Q: The target is a D,D-heptose 1,7-bisphosphate phosphatase from Pyramidobacter: MNKKKWVILDRDGTIIEEKNYLRRPEQVALLPGAAEGLRLLCERGYVLTVVTNQSGVGRGYFTMDDVDRVHCRLTELLAERGITLQGIYVCPHRADQRCACRKPAVGLISRASADCGLDGDDIAAVIGDKESDMQFGKNLASPVILLMSGYGREERARGVSADFYAEDLLQAACWLLERQK

The starting design is a 64-residue minibinder: RSELERLAALFQALQVLGYQIVRYKKMKDGSIFIILRDANGTTAYRIFPSEEEAIKFFKKFLGL

Where do they meet?

A: Every structure and outcome here is a computed prediction, with nothing measured. The binder's third strand pairs with a target strand through backbone hydrogen bonds, Thr43 to the target's Val90 and Tyr45 to its Ile88. The binder's sheet also covers a target helix running through Met64, Asp68, His71, Cys72, Thr75 and Glu76, while a second helix presents Arg111 and Asp115. Each round is compared with the reference, the best design so far.

Q: What does L17M/F61M do, in a binder loop and the second helix?

A: It is predicted to diminish binding. Leu17's backbone hydrogen bond to the target's Arg111 goes, as does Phe61's faint contact with Ala114 and Asp115. Neither methionine finds a steady partner, and the binder's Tyr19 also lets go of Arg111. That side of the interface seems to loosen, though either swap could be responsible.

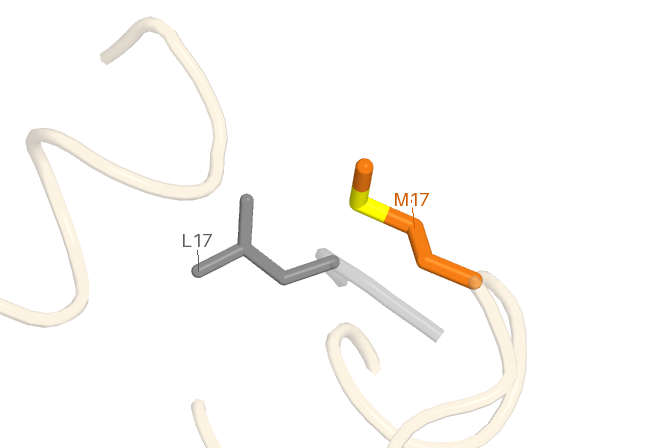
L17M, with the old binder overlaid on the new pose, the old side chain gray and the new orange; target residues, blue in close-ups, are too distant to appear. The close-ups each come from a single predicted structure, whose polar contacts are dashed; the text goes by what most predictions agree on, which may be fewer bonds.

Q: And M27L/T42V, in the first and third strands?

A: Predicted binding is improved, and this becomes the reference. Leu27 only grazes the target's Thr75 and Glu76, where methionine rested against them. Val42 keeps threonine's contact with Cys101, and the binder's Tyr19 gains a hydrogen bond to Asp115. Trading a hydroxyl for a methyl may suit the spot beside Cys101, but this round cannot divide the credit.

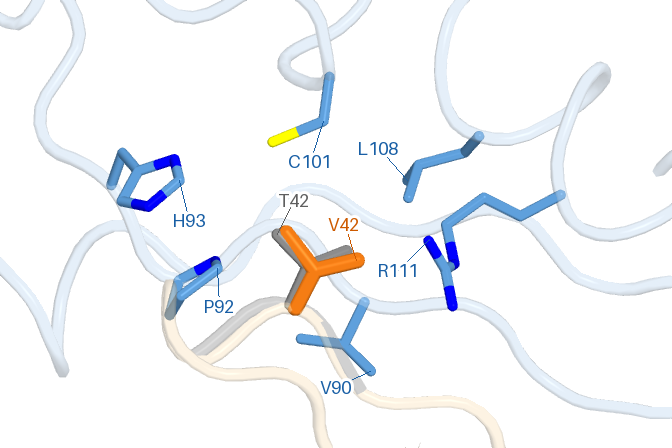
T42V among the target's Val90, Pro92, His93, Cys101, Leu108 and Arg111.

Q: How does R23K/T43Q fare, in those same strands?

A: It is a much poorer predicted binder. Arg23 has no steady partner in this reference, and lysine just brushes the target's Cys72. Gln43 stays against Met64 and adds a hydrogen bond to Asp68, but loses the backbone bond to Val90. The binder's Tyr19 also leaves Arg111 and Asp115. Weaker strand pairing may contribute, as threonine's branched side chain favors strands.

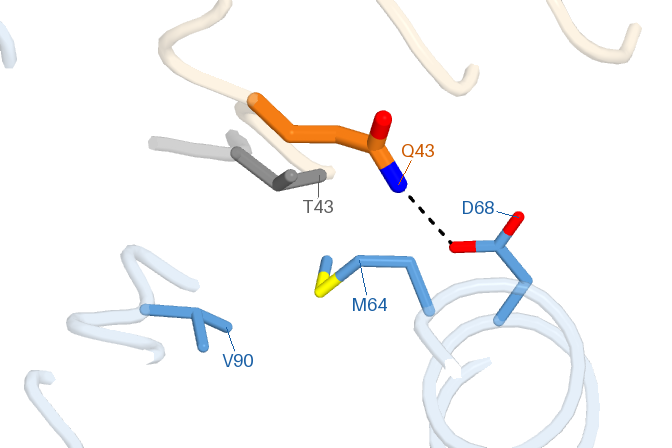
T43Q near the target's Met64, Asp68 and Val90.

Q: What about F61R, in the second helix?

A: This swap is predicted to boost binding. Phenylalanine leans on the target's Asp115, whereas arginine hydrogen-bonds to the backbone of Ala114 and Asp115. Its long, positive side chain is well suited to reaching carbonyl oxygens, which probably outweighs the loss of the binder's Tyr19 contacts with Arg111 and Asp115. The reference now carries M27L/T42V/F61R.

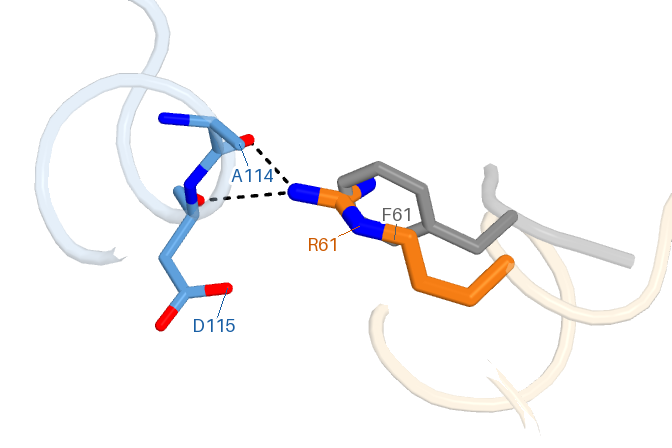
F61R beside the target's Ala114 and Asp115.

Q: What comes of K25Y/R37W, in the first and second strands?

A: Predicted binding is sharply reduced. Lys25 lies against the target's Cys72, but tyrosine makes no steady contact. Trp37 keeps arginine's contact with Met64 while giving up the salt bridge to Asp68. Leaving that carboxylate with one positive partner removed is a plausible cost, although the swaps are not separated.

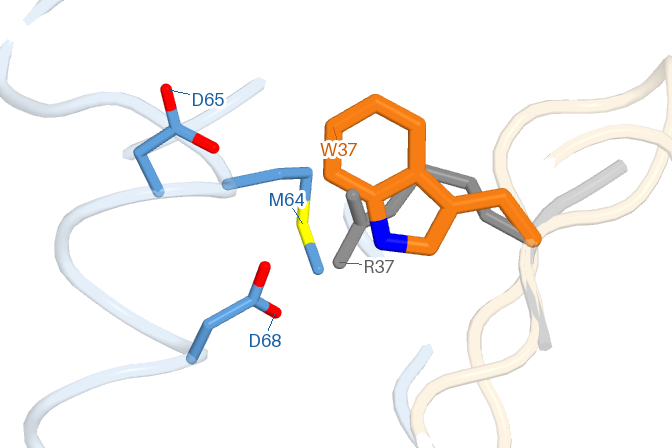
R37W with the target's Met64, Asp65 and Asp68.

Q: And Y19H/R23N, in a loop and the first strand?

A: The pair is predicted to diminish binding greatly. Tyr19 only skims the target's Arg111, and histidine loses even that. In the current reference, Arg23 forms salt bridges with Asp65 and Asp68, which short, neutral asparagine cannot replace. Those bridges look like the larger loss, but this is an inference.

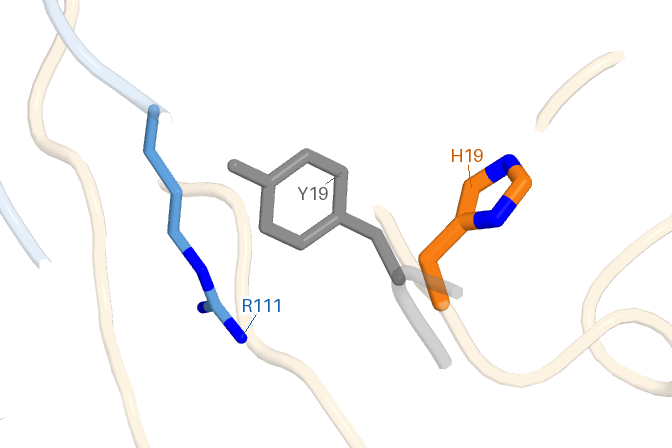
Y19H near the target's Arg111.

Q: What does I21E do in the first strand?

A: Predicted binding is essentially unchanged, so the reference stays. Neither isoleucine nor glutamate has a steady target contact, which probably explains why a new charge is tolerated here.

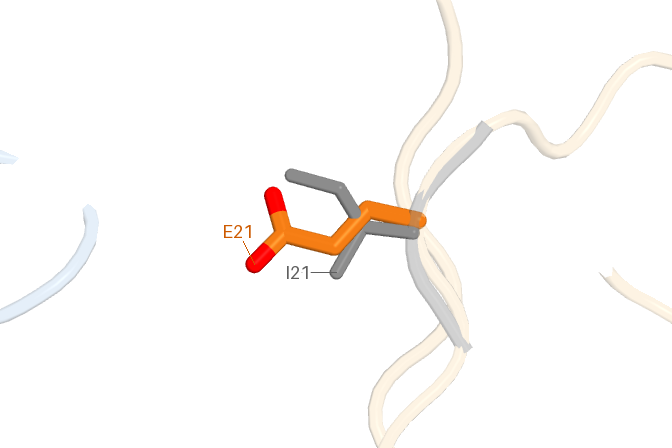
I21E, with no target residue close enough to draw.

Q: How about G41R/Y45H, both in the third strand?

A: That makes a poorer predicted binder. Arg41 settles against the target's Pro92, which glycine hardly reaches. His45 keeps the backbone pairing with Ile88, stays against Val67, Asp68 and His71, and hydrogen-bonds to the latter two. However, it loses tyrosine's side-chain contact with Ile88 and Val90. The smaller ring may leave that hydrophobic patch underfilled, though replacing the flexible glycine could also matter.

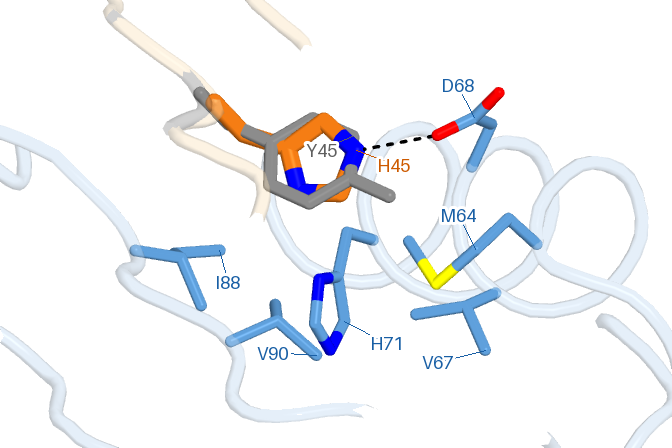
Y45H among the target's Met64, Val67, Asp68, His71, Ile88 and Val90.

Q: What happens with R61M?

A: Predicted binding is reduced by a wide margin. Methionine has length but no side-chain hydrogen-bond donor, and the bonds to the target's Ala114 and Asp115 backbone vanish. The binder's Phe57 now meets Asp115, apparently without compensating. This supports the idea that arginine's polar tip is what helps.

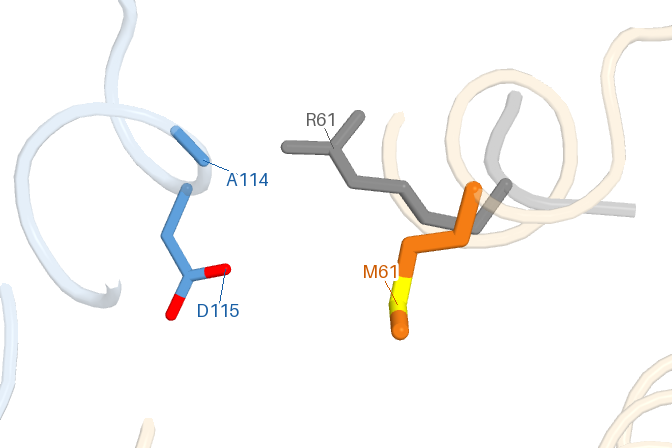
R61M beside the target's Ala114 and Asp115.

Q: And K25R/I47A, in the first and third strands?

A: Together they are predicted to diminish binding severely. Arg25 preserves lysine's contact with the target's Cys72. Ile47 nestles against Thr75 and Leu85, while alanine scarcely reaches Thr75. The lost hydrophobic bulk is the likelier cause, though neither swap is tested alone.

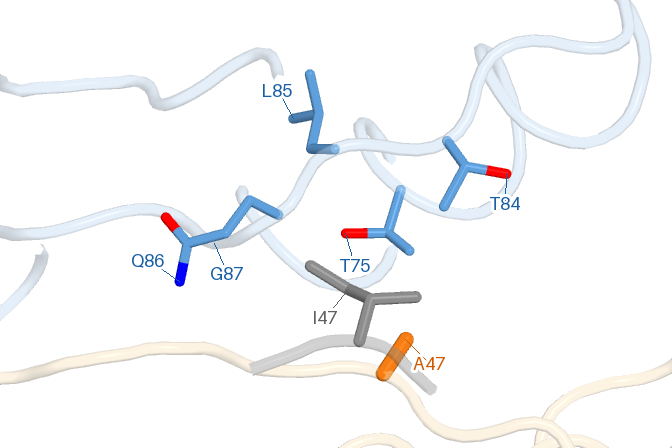
I47A facing the target's Thr75, Thr84, Leu85, Gln86 and Gly87.

Q: What about D29N/R61M, in a loop and the second helix?

A: The result is a far poorer predicted binder. Residue 29 stays peripheral, with aspartate grazing the target's Ala79 and asparagine grazing Thr84 as well. Met61 again loses the bonds to Ala114 and Asp115. Since R61M alone causes a large drop, it could account for this one.

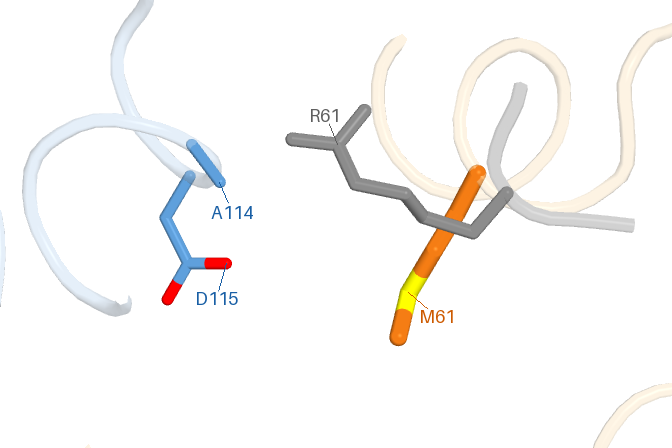
R61M, in the double swap, near the target's Ala114 and Asp115.

Q: What does R23K do by itself?

A: Predicted binding is greatly reduced. Lysine keeps the positive charge, yet the salt bridges to the target's Asp65 and Asp68 disappear. Arginine's longer reach and broad guanidinium group seem necessary to span the aspartates. Lysine may therefore have contributed to the R23K/T43Q drop too, although that reference showed no such bridges.

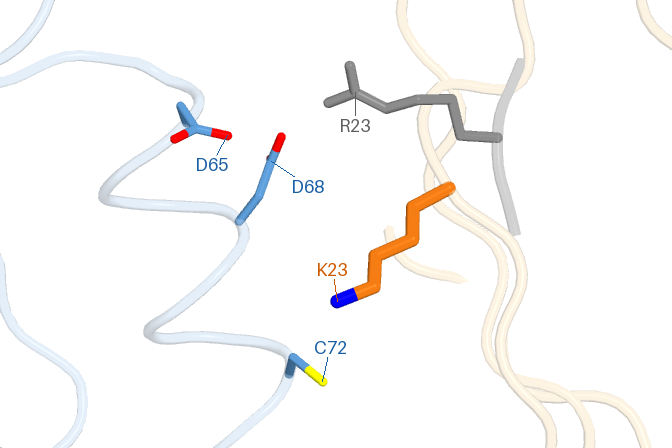
R23K with the target's Asp65, Asp68 and Cys72.

Q: And R37Y, in the second strand?

A: It is predicted to diminish binding substantially. Tyrosine keeps the contact with the target's Met64 but replaces the Asp68 salt bridge with a hydrogen bond from a neutral hydroxyl. Alongside the tryptophan variant, this suggests that the position needs charge as well as surface contact.

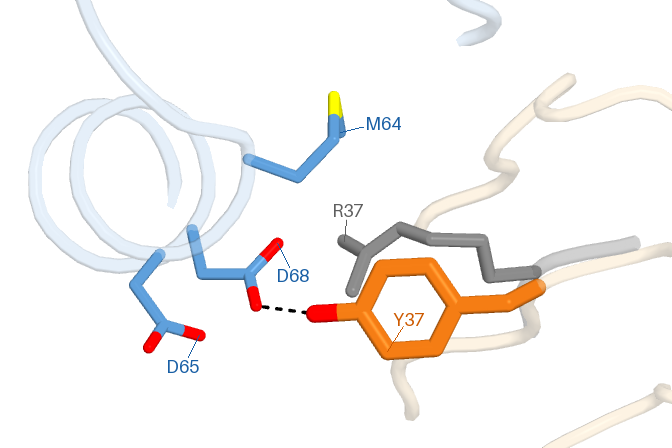
R37Y near the target's Met64, Asp65 and Asp68.

Q: How does R46Y fare in the third strand?

A: It is a poorer predicted binder. Arg46 forms a salt bridge with the target's Asp115 and a hydrogen bond to the Gln86 backbone. Tyrosine gives up both, instead lying against Tyr89 and hydrogen-bonding to Asp115. The binder's Arg61 also ends up near the target's like-charged Arg111. The aromatic contact apparently repays only part of the cost.

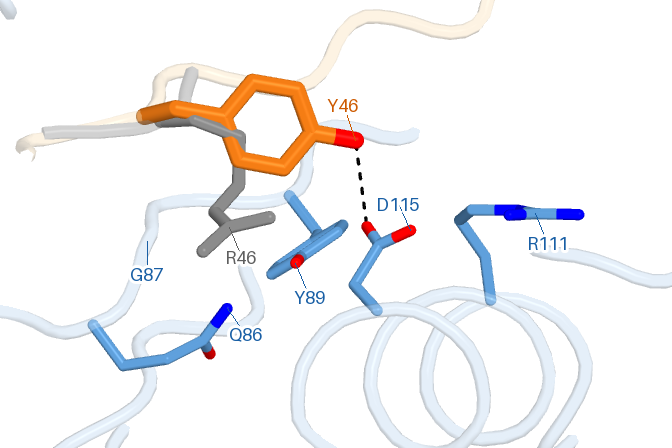
R46Y among the target's Gln86, Gly87, Tyr89, Arg111 and Asp115.

Q: What about K28R, in a loop?

A: Predicted binding is steeply reduced. Neither side chain has a steady target contact. The binder's Tyr45 loses its touch on Val67 and its bond to the Asp68 backbone, but that also happens harmlessly with I21E. The contacts do not explain this result.

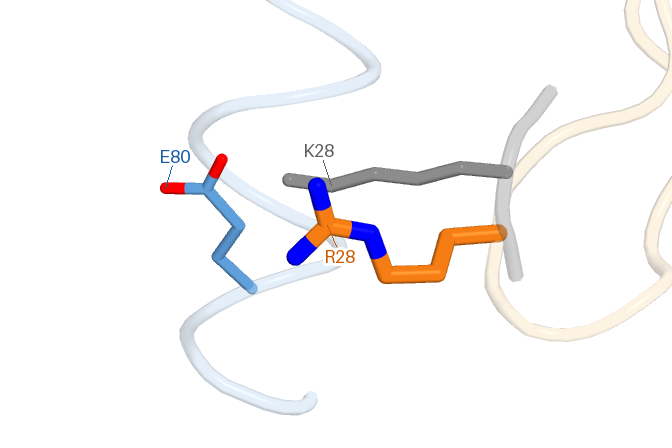
K28R near the target's Glu80.

Q: And L27M, restoring the starting residue?

A: Going back is predicted to diminish binding. Both side chains rest against the target's Thr75 and Glu76, so the contacts offer little explanation, though the less flexible leucine may cost less to hold in place. The result suggests that leucine contributed to the M27L/T42V gain, leaving valine's share unknown.

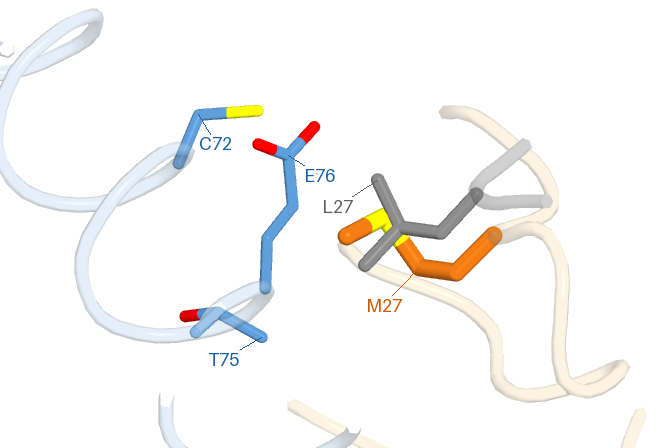
L27M beside the target's Cys72, Thr75 and Glu76.

Q: What does F33K do in the second strand?

A: It gives a far poorer predicted binder. Phe33 covers the target's His71, Cys72 and Thr75. With lysine, the complex has no reliably predicted arrangement, so its contacts cannot be read. A flexible, charged chain is presumably a poor substitute for a flat hydrophobic ring on this helix face.

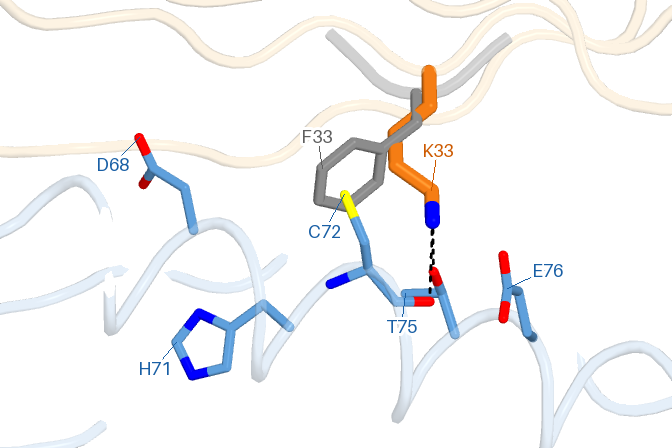
F33K with the target's Asp68, His71, Cys72, Thr75 and Glu76.

Q: And Q15G/I55K, in a loop and the second helix?

A: Predicted binding is about the same, and the reference stands. Neither position holds a steady target contact before or after, consistent with both lying outside the interface.

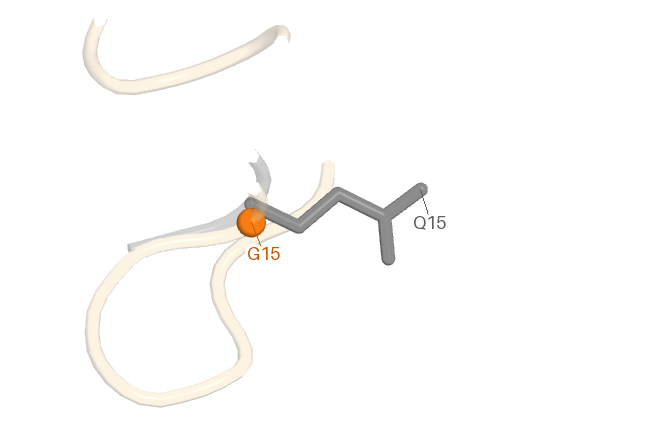
Q15G, with no target residue near enough to show.

Q: Which design is best overall?

A: The one carrying M27L/T42V/F61R, a better predicted binder than the start, with a confidently modelled interface: RSELERLAALFQALQVLGYQIVRYKKLKDGSIFIILRDANGVTAYRIFPSEEEAIKFFKKRLGL

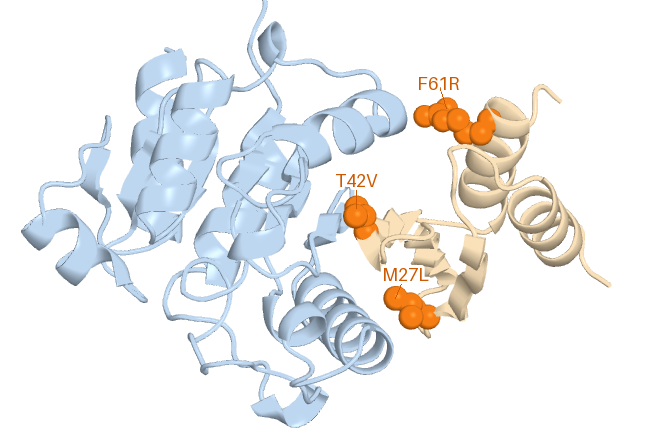
The whole final complex, target pale blue and binder pale orange, with the side chains changed by M27L/T42V/F61R as orange spheres.

Q: What does this target want from a binder?

A: The predictions favor a strand paired with the target's Ile88 and Val90, flanked by hydrophobic side chains. On the binder, that means a large ring at Tyr45, an aromatic at Phe33 over His71, Cys72 and Thr75, and leucine at position 27. Thr43 and the bulk of Ile47 also look worth keeping, though that evidence comes from paired swaps.

Around this core, the predictions favor arginines: Arg23 for the target's Asp65 and Asp68, Arg37 for Asp68, Arg46 for Asp115, and Arg61 for the Ala114 and Asp115 backbone. Binder positions 15, 21 and 55 tolerate the swaps tried. Avoid neutral replacements for those arginines, lysine at 23 or 33, and the assumption that a conservative swap is safe, since even K28R is strongly disfavored.